# Reshaping a minibinder against a Uma2 family endonuclease

The target was a Uma2 family endonuclease: MVLRERLITANEFWDIAQLPENAEKRLELIDGVIVEMAPSSQTNTVIAARIIYFLNAFVIPNDLGYVSGPDGGYTVTEKNAYQPDVGFISKARHAELQGVAFPIAPDLAVEVISPSESSNDVLKKVRRYLEAGTKIILTVYSQDKSVYVWKAAEDGSVNAQPLDENDTFDGGDVLPGFTLKVSDIFPK

The starting minibinder was: SKYDLSNPDDIAEEFKRLFQDFIFNHDAPEERFKAFYDFYEKYEDVIESRPELVVQRRIALRLAQ

Predicted structure:
């Protein structure tokens, strides 16, 4: 008998993740497998905090929804549960805050990528976010101060648009009128 | 062996430890499940009286299938 043939569901994962024994662990569920995430660097934590600041400066006054930090959890699919560094979910999709994890994927997710994360794992998460209805994923790289904007194309393929320090991120249909100068998210 | 406990809180803590061992330690999964399930059978009344432990038993049984 191979006991690990069955994969963990998101509901089971949240029960496991909330156990006191796991309080110091950073856990995600990726295609039914629990993955312990490395601690964020000082730089990556500061980047996330800056993005939260700029998003909330726009989201809160306009009452658009909720911006989550690194501990905010989302059930993306039945076998995927993520804690993006920053998440945004509109009030139209999730009107009231209840419980521990958001029961659906965010409208926008930000992943500040550590050097130890494989490109295959990053792409897998991007695909799962998009399949679940996330409209925009940002992957952020502190080493070269770049941002990739991931969206689903109309034909079902995945588009990635690179942005550098001279570029401005446009919130598009998710956050109409929101802009974020890429250079503003990186500490000097 | 630590399996002859008389204090219900100590029983609950050892059950939680055995659950964590089964979930996070991937070597010898059949032996780890057997240790978990043998402990459950011995202290079933205590474990079944605590809803959070019943949740852990349910997850472990599903994963063992």
């Amino acid at each position: 008998m191979v006991l690990r043939e069955r994969l963990i569901t998101a509901n089971e994962f949240w029960d496991i993740a909330q156990l006191p024994e796991n309080a110091e662990k950073r856990l995600e569920l990726i295609d039914g497998v629990i993955v312990e995430m490395a601690p964020s660097s000082q730089t990556n934590t500061v980047i996330a905090a800056r993005i939260i600041y700029f998003l909330n400066a726009f989201v809160i006054p306009n009452d658009l929804g909720y911006v989550s930090g690194p501990d905010g959890g989302y059930t993306v699919t039945e076998k995927n549960a993520y804690q993006p560094d920053v998440g945004f979910i509109s009030k139209a999709r999730h009107a009231e805050l209840q419980g521990v994890a958001f029961p659906i994927a965010p409208d926008l997710a930000v992943e500040v990528i550590s050097p130890s994360e494989s490109s295959n794992d990053v792409l897998k998460k991007v695909r799962r976010y998009l399949e679940a209805g996330t409209k925009i994923i940002l992957t952020v790289y502190s080493q070269d101060k770049s941002v990739y904007v991931w969206k689903a194309a109309e034909d079902g393929s995945v588009n990635a648009q690179p942005l550098d320090e001279n570029d401005t991120f446009d919130g598009g249909d998710v956050l109409p009128g929101f802009t974020l100068k890429v250079s503003d998210i990186f500490p000097k | 062996s630590k399996y002859d406990l008389s204090n219900p809180d100590d029983i609950a803590e050892e059950f939680k430890r055995l659950f964590q061992d089964f979930i996070f330690n991937h070597d010898a999964p059949e032996e780890r499940f057997k240790a978990f399930y043998d402990f459950y059978e011995k202290y079933e009344d205590v474990i079944e009286s605590r809803p959070e432990l019943v949740v852990q038993r349910r997850i472990a049984l599903r994963l063992a299938q």

All structures and outcomes described here were computed, not measured.

## The binder's helices and loop

In the predictions, the first mutant, K16→Y/F22→Y/E30→I, appeared to compromise binding. It put tyrosines in binder helix 1 and removed a negative charge from helix 2. Neither it nor the starting design could be placed reliably on the target, so no contact explained the loss.

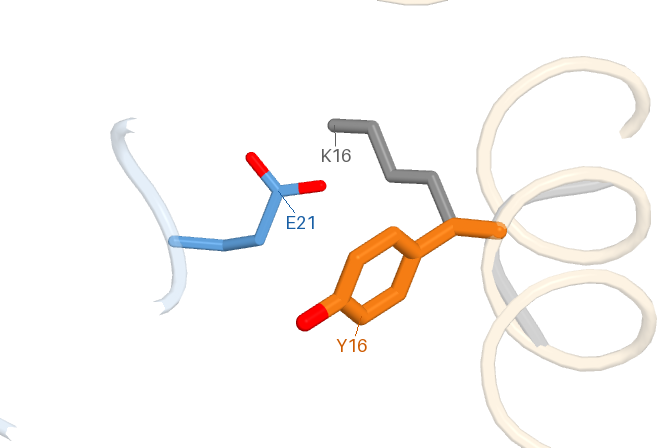
Binder K16→Y near target E21, with the old binder laid onto the new pose, the old side chain gray, the new one orange and the target blue. In every panel, a dashed line is a polar contact in that particular model; the description keeps to bonds found in a majority of the models.

Predicted affinity for E30→D/L63→F stayed about the same. A shorter acid in helix 2 and an aromatic ring in helix 3 left the binding mode unresolved, and the starting design remained the running best.

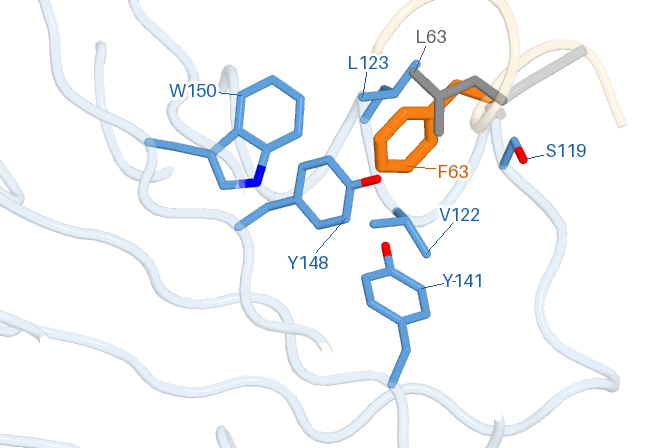
Binder L63→F near target V122, L123, Y141, Y148 and W150, with the old binder laid onto the new pose.

As a variant of the running best, F24→D/P29→F/R62→S was a weaker predicted binder. It made a hydrophobic position in helix 1 acidic, replaced a proline in helix 2 and removed a positive charge from helix 3. With the docking still uncertain, the cause could not be traced.

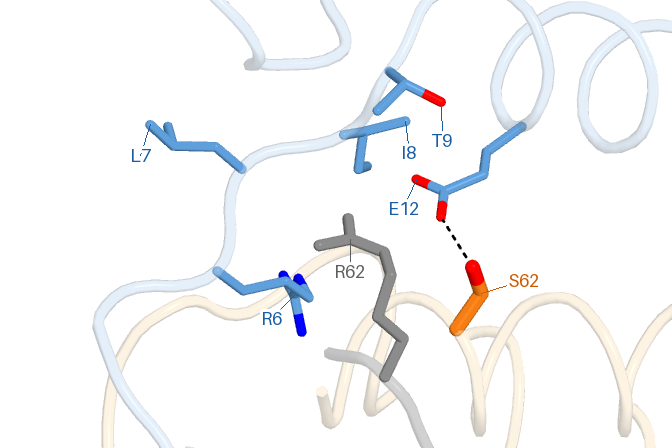
Binder R62→S beside target R6, L7, I8, T9 and E12.

When F19→K/H26→S/I59→L was introduced, modelled binding was weakened. The substitutions lay in helix 1, the following loop and helix 3. Trading phenylalanine for lysine may have removed useful hydrophobic surface, but there was no dependable complex to confirm this.

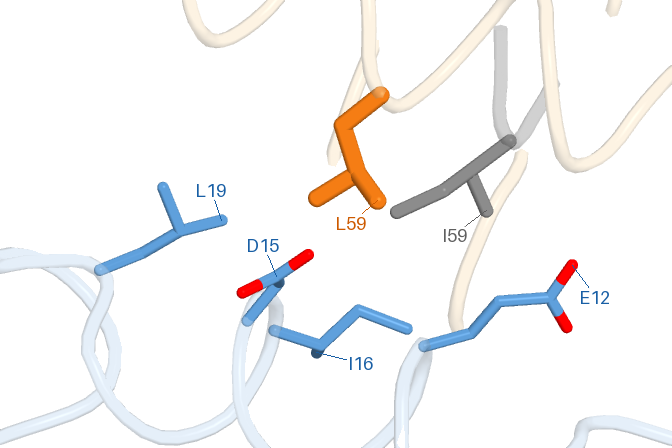
Binder I59→L beside target E12, D15, I16 and L19.

In the computation, L63→I appeared to be neutral. Moving the branch point of this helix 3 side chain preserved its size and hydrophobicity, and the binder still found no settled position.

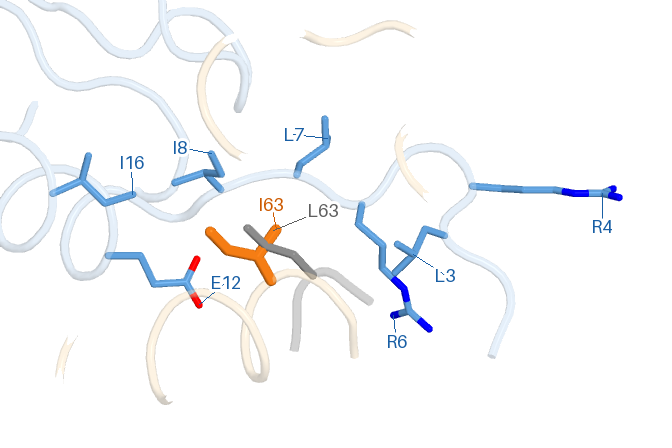
Binder L63→I near target L3, R4, R6, L7 and I8.

Predicted affinity for F24→L/P29→I went up sharply, and this mutant became the running best. A well-defined complex emerged, in which binder L24 in helix 1 rested against target K25 and L27, while binder I29 in helix 2 just grazed target L3 and R6. Leucine may have fitted the nonpolar surface of target L27 and the K25 stem better than a rigid ring did. Replacing proline also restored a backbone NH, which could have altered the start of helix 2. Because the substitutions came together, neither could be credited alone.

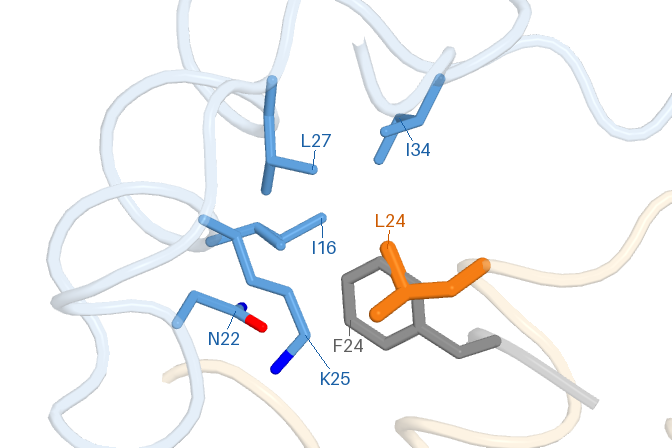
Binder F24→L among target I16, N22, K25, L27 and I34.

## Around target L19, E21 and N22

Compared with the running best, Q20→M was a far weaker predicted binder. Binder Q20, in helix 1, had lain against target E21 and hydrogen-bonded to target N22. With methionine, the complex could no longer be modelled with confidence. Methionine has a similar reach but lacks the amide, which suggested that this polar target loop needed a hydrogen-bonding partner.

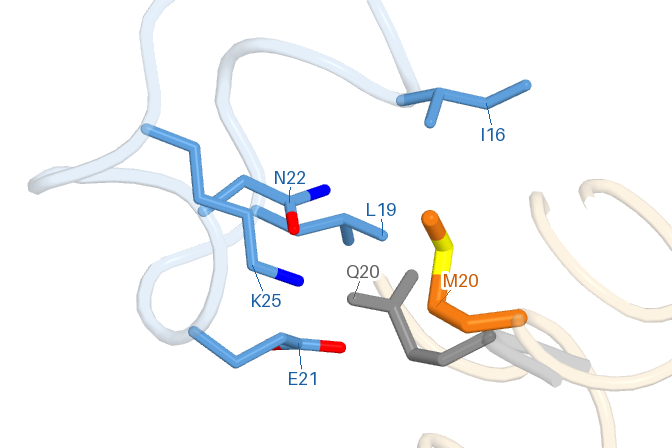
Binder Q20→M near target L19, E21, N22 and K25.

When Q56→H was introduced, predicted binding improved, and the substitution was carried forward. In helix 3, glutamine had simply leaned on target L19. Histidine kept that contact and added a hydrogen bond to target E21, its ring offering both a flat packing face and a donor nitrogen. Elsewhere, binder K16 lost its salt bridge to target E21, and binder L63 gained a backbone hydrogen bond with target E5. The exchange was apparently favorable overall.

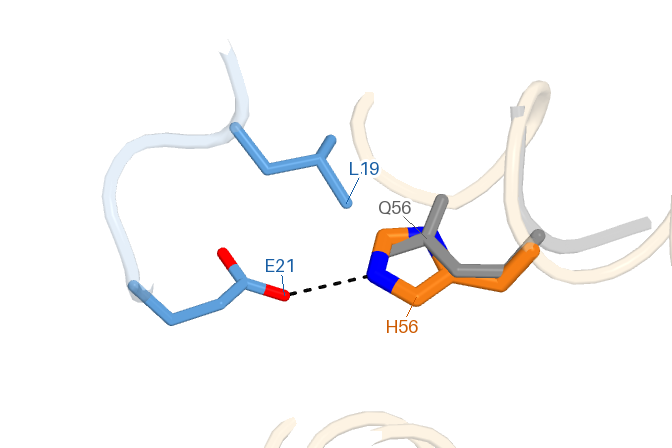
Binder Q56→H beside target L19 and E21.

## The target's N-terminal segment and the interface periphery

In the models, Q20→Y/F33→L/L63→K appeared to compromise binding severely. Binder Y20 hydrogen-bonded to target E21 and N22, and binder L33 in helix 2 still touched target L3. Binder L63 had packed against target E5 and R6 and paired its backbone with target R4 and E5. Lysine gave this up for a salt bridge to target E12 and a hydrogen bond to the backbone of target L7. These new polar contacts may have been poor compensation, although any of the substitutions could have contributed.

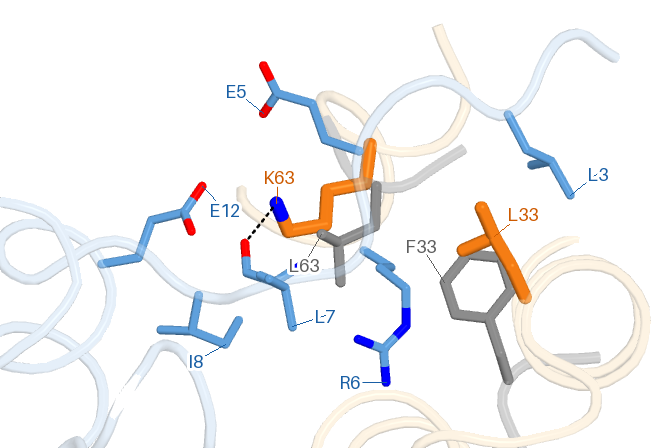
Binder L63→K and F33→L with target L3, E5, R6, L7, I8 and E12.

Predicted affinity for E14→K stayed about the same, and the running best was unchanged. This helix 1 position made no lasting target contact with either charge. Binder F22, N25 and H26 picked up contacts with target R6, while binder H26 left target V33 and binder L63 lost its backbone bond to target E5, with no evident net benefit.

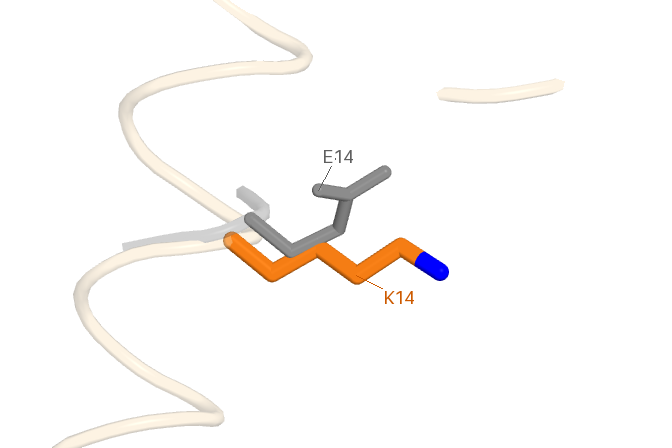
Binder E14→K, with no target residue close enough to be drawn.

As a variant of the running best, L63→W was a weaker predicted binder. Tryptophan lay against target R6 and L7, and binder V55 gained contact with target I16, but the backbone pairing with target R4 and E5 disappeared, as it had in the lysine mutant. The bulky indole probably kept the end of helix 3 from sitting as closely as leucine allowed.

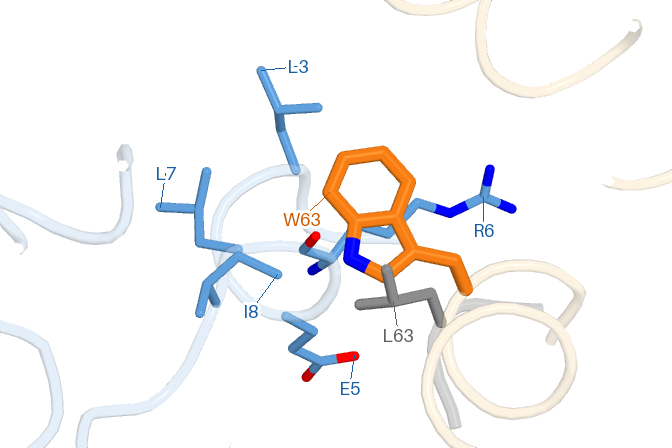
Binder L63→W beside target L3, E5, R6, L7 and I8.

When E14→K/A28→N/F36→L was introduced, modelled binding improved, giving a new running best. None of these positions, in helix 1, the loop and helix 2, consistently touched the target before or after. The only added contact was between binder L63 and target I8, so the contacts offered little explanation. Since E14→K alone had been neutral, the gain probably involved A28→N or F36→L, perhaps through a shift in the binder's own fold.

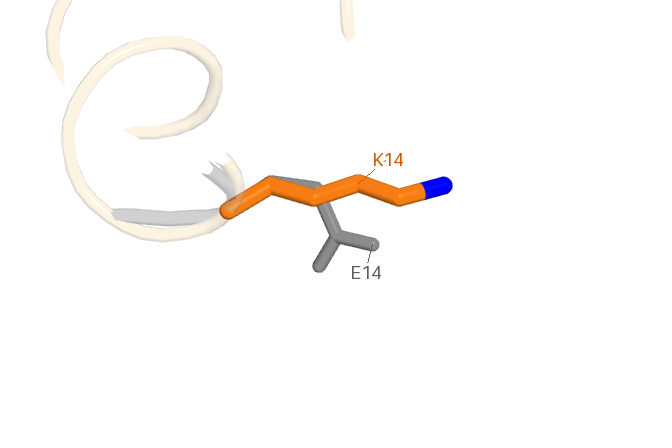
Binder E14→K in the triple mutant, with no target residue near enough to show.

## The contact face of binder helices 1 and 2

In the predictions, Q20→N/I29→V appeared to be neutral, and it was not kept. Asparagine lost the packing against target E21 but preserved the hydrogen bond to target N22. Valine let go of target L3 while staying on target R6, and binder I23 slipped off target I34. Set beside the methionine mutant, this suggested that the amide at binder position 20 mattered more than side-chain length.

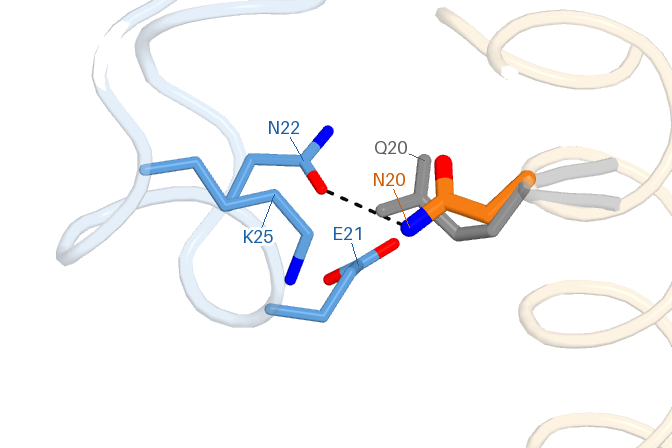
Binder Q20→N beside target E21, N22 and K25.

Predicted affinity for L24→V went down. Leucine had reached target K25 and L27, whereas valine made no sustained target contact. Valine was probably too short to span the gap, and its β-branched shape is also less suited to a helix.

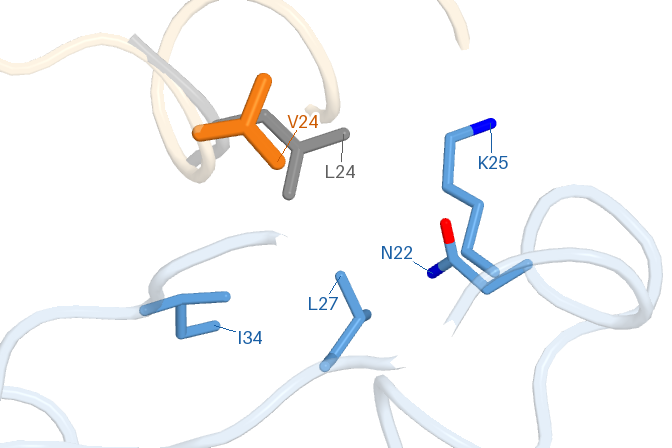
Binder L24→V near target N22, K25, L27 and I34.

Relative to the running best, L24→Y/I29→L/F33→E was a far weaker predicted binder. Binder Y24 left target K25 and L27 to hydrogen-bond with target N22 and touch target I34, while binder Q20 lost its hold on target E21 and N22. Binder L29 kept only target R6, and binder E33 made no stable contact, so both positions abandoned target L3. Competition for target N22 and a charge in place of hydrophobic cover for target L3 were both plausible causes, which this mutant could not separate.

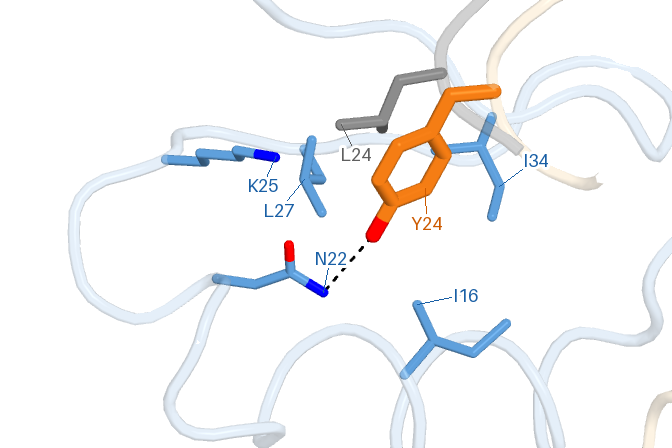
Binder L24→Y among target I16, N22, K25, L27 and I34.

When K34→R was introduced, predicted binding was left essentially unchanged, and the running best stood. From helix 2, arginine reached target M1, where lysine had no regular partner. Binder F22 and N25 gained contacts with target R6, but packing on target V33 and I34 and the backbone bond to target E5 were lost. The gains and losses seemed to cancel.

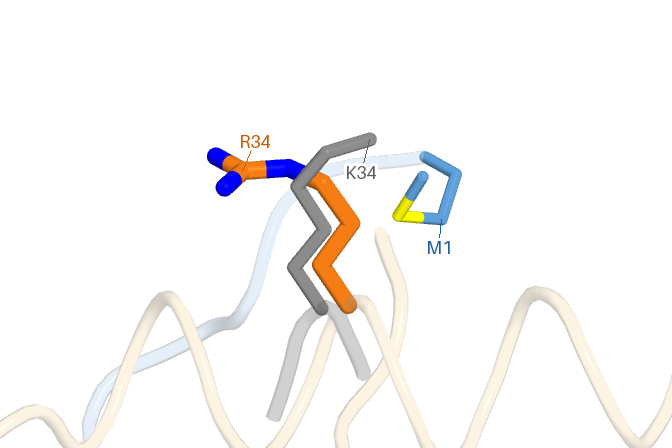
Binder K34→R beside target M1.

## The whole interface

The best design overall carried E14→K/F24→L/A28→N/P29→I/F36→L/Q56→H. Its interface was modelled with confidence, and its predicted binding was far better than that of the starting design.

Its sequence was: SKYDLSNPDDIAEKFKRLFQDFILNHDNIEERFKALYDFYEKYEDVIESRPELVVHRRIALRLAQ

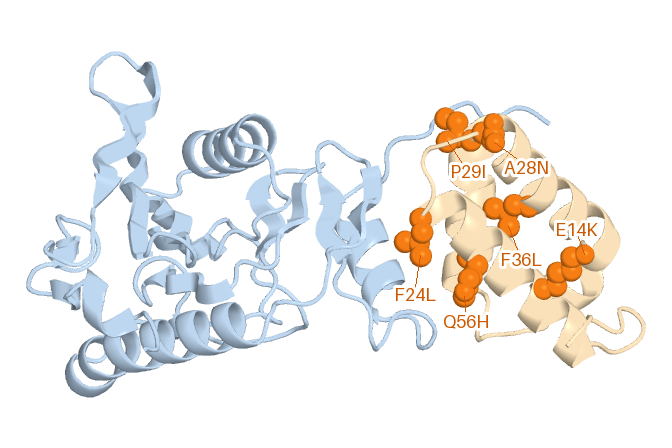
The final complex, with the target pale blue, the binder pale orange and the side chains that differ from the start as orange spheres.

The predictions favored a broad hydrophobic face on the binder. Binder F19, I23 and I59 gathered around target I16, with binder I23 also reaching target I8 and I34, and binder V55 met target D15 and L19. Binder F22, I29 and F33 covered target L3, and binder Y37 lay on target M1. Leucine was the preferred fit at binder position 24, against target K25 and L27, and it suited position 63, where it allowed backbone pairing with target R4 and E5.

Around that face, the models favored well-placed polar groups: an amide at binder position 20 for target N22, and histidine at position 56 for target L19 and E21. Binder H26 bonded to the backbone of target I34 and binder R62 formed a salt bridge with target E12, though neither was tested alone.

The predictions argued against methionine at binder position 20, valine at 24 and tryptophan at 63. Less directly, since the evidence came from combined substitutions, they disfavored tyrosine at 20 or 24 and charged side chains at 19, 24, 33 or 63. New contacts with target R6 brought no predicted gain when existing contacts were given up with them.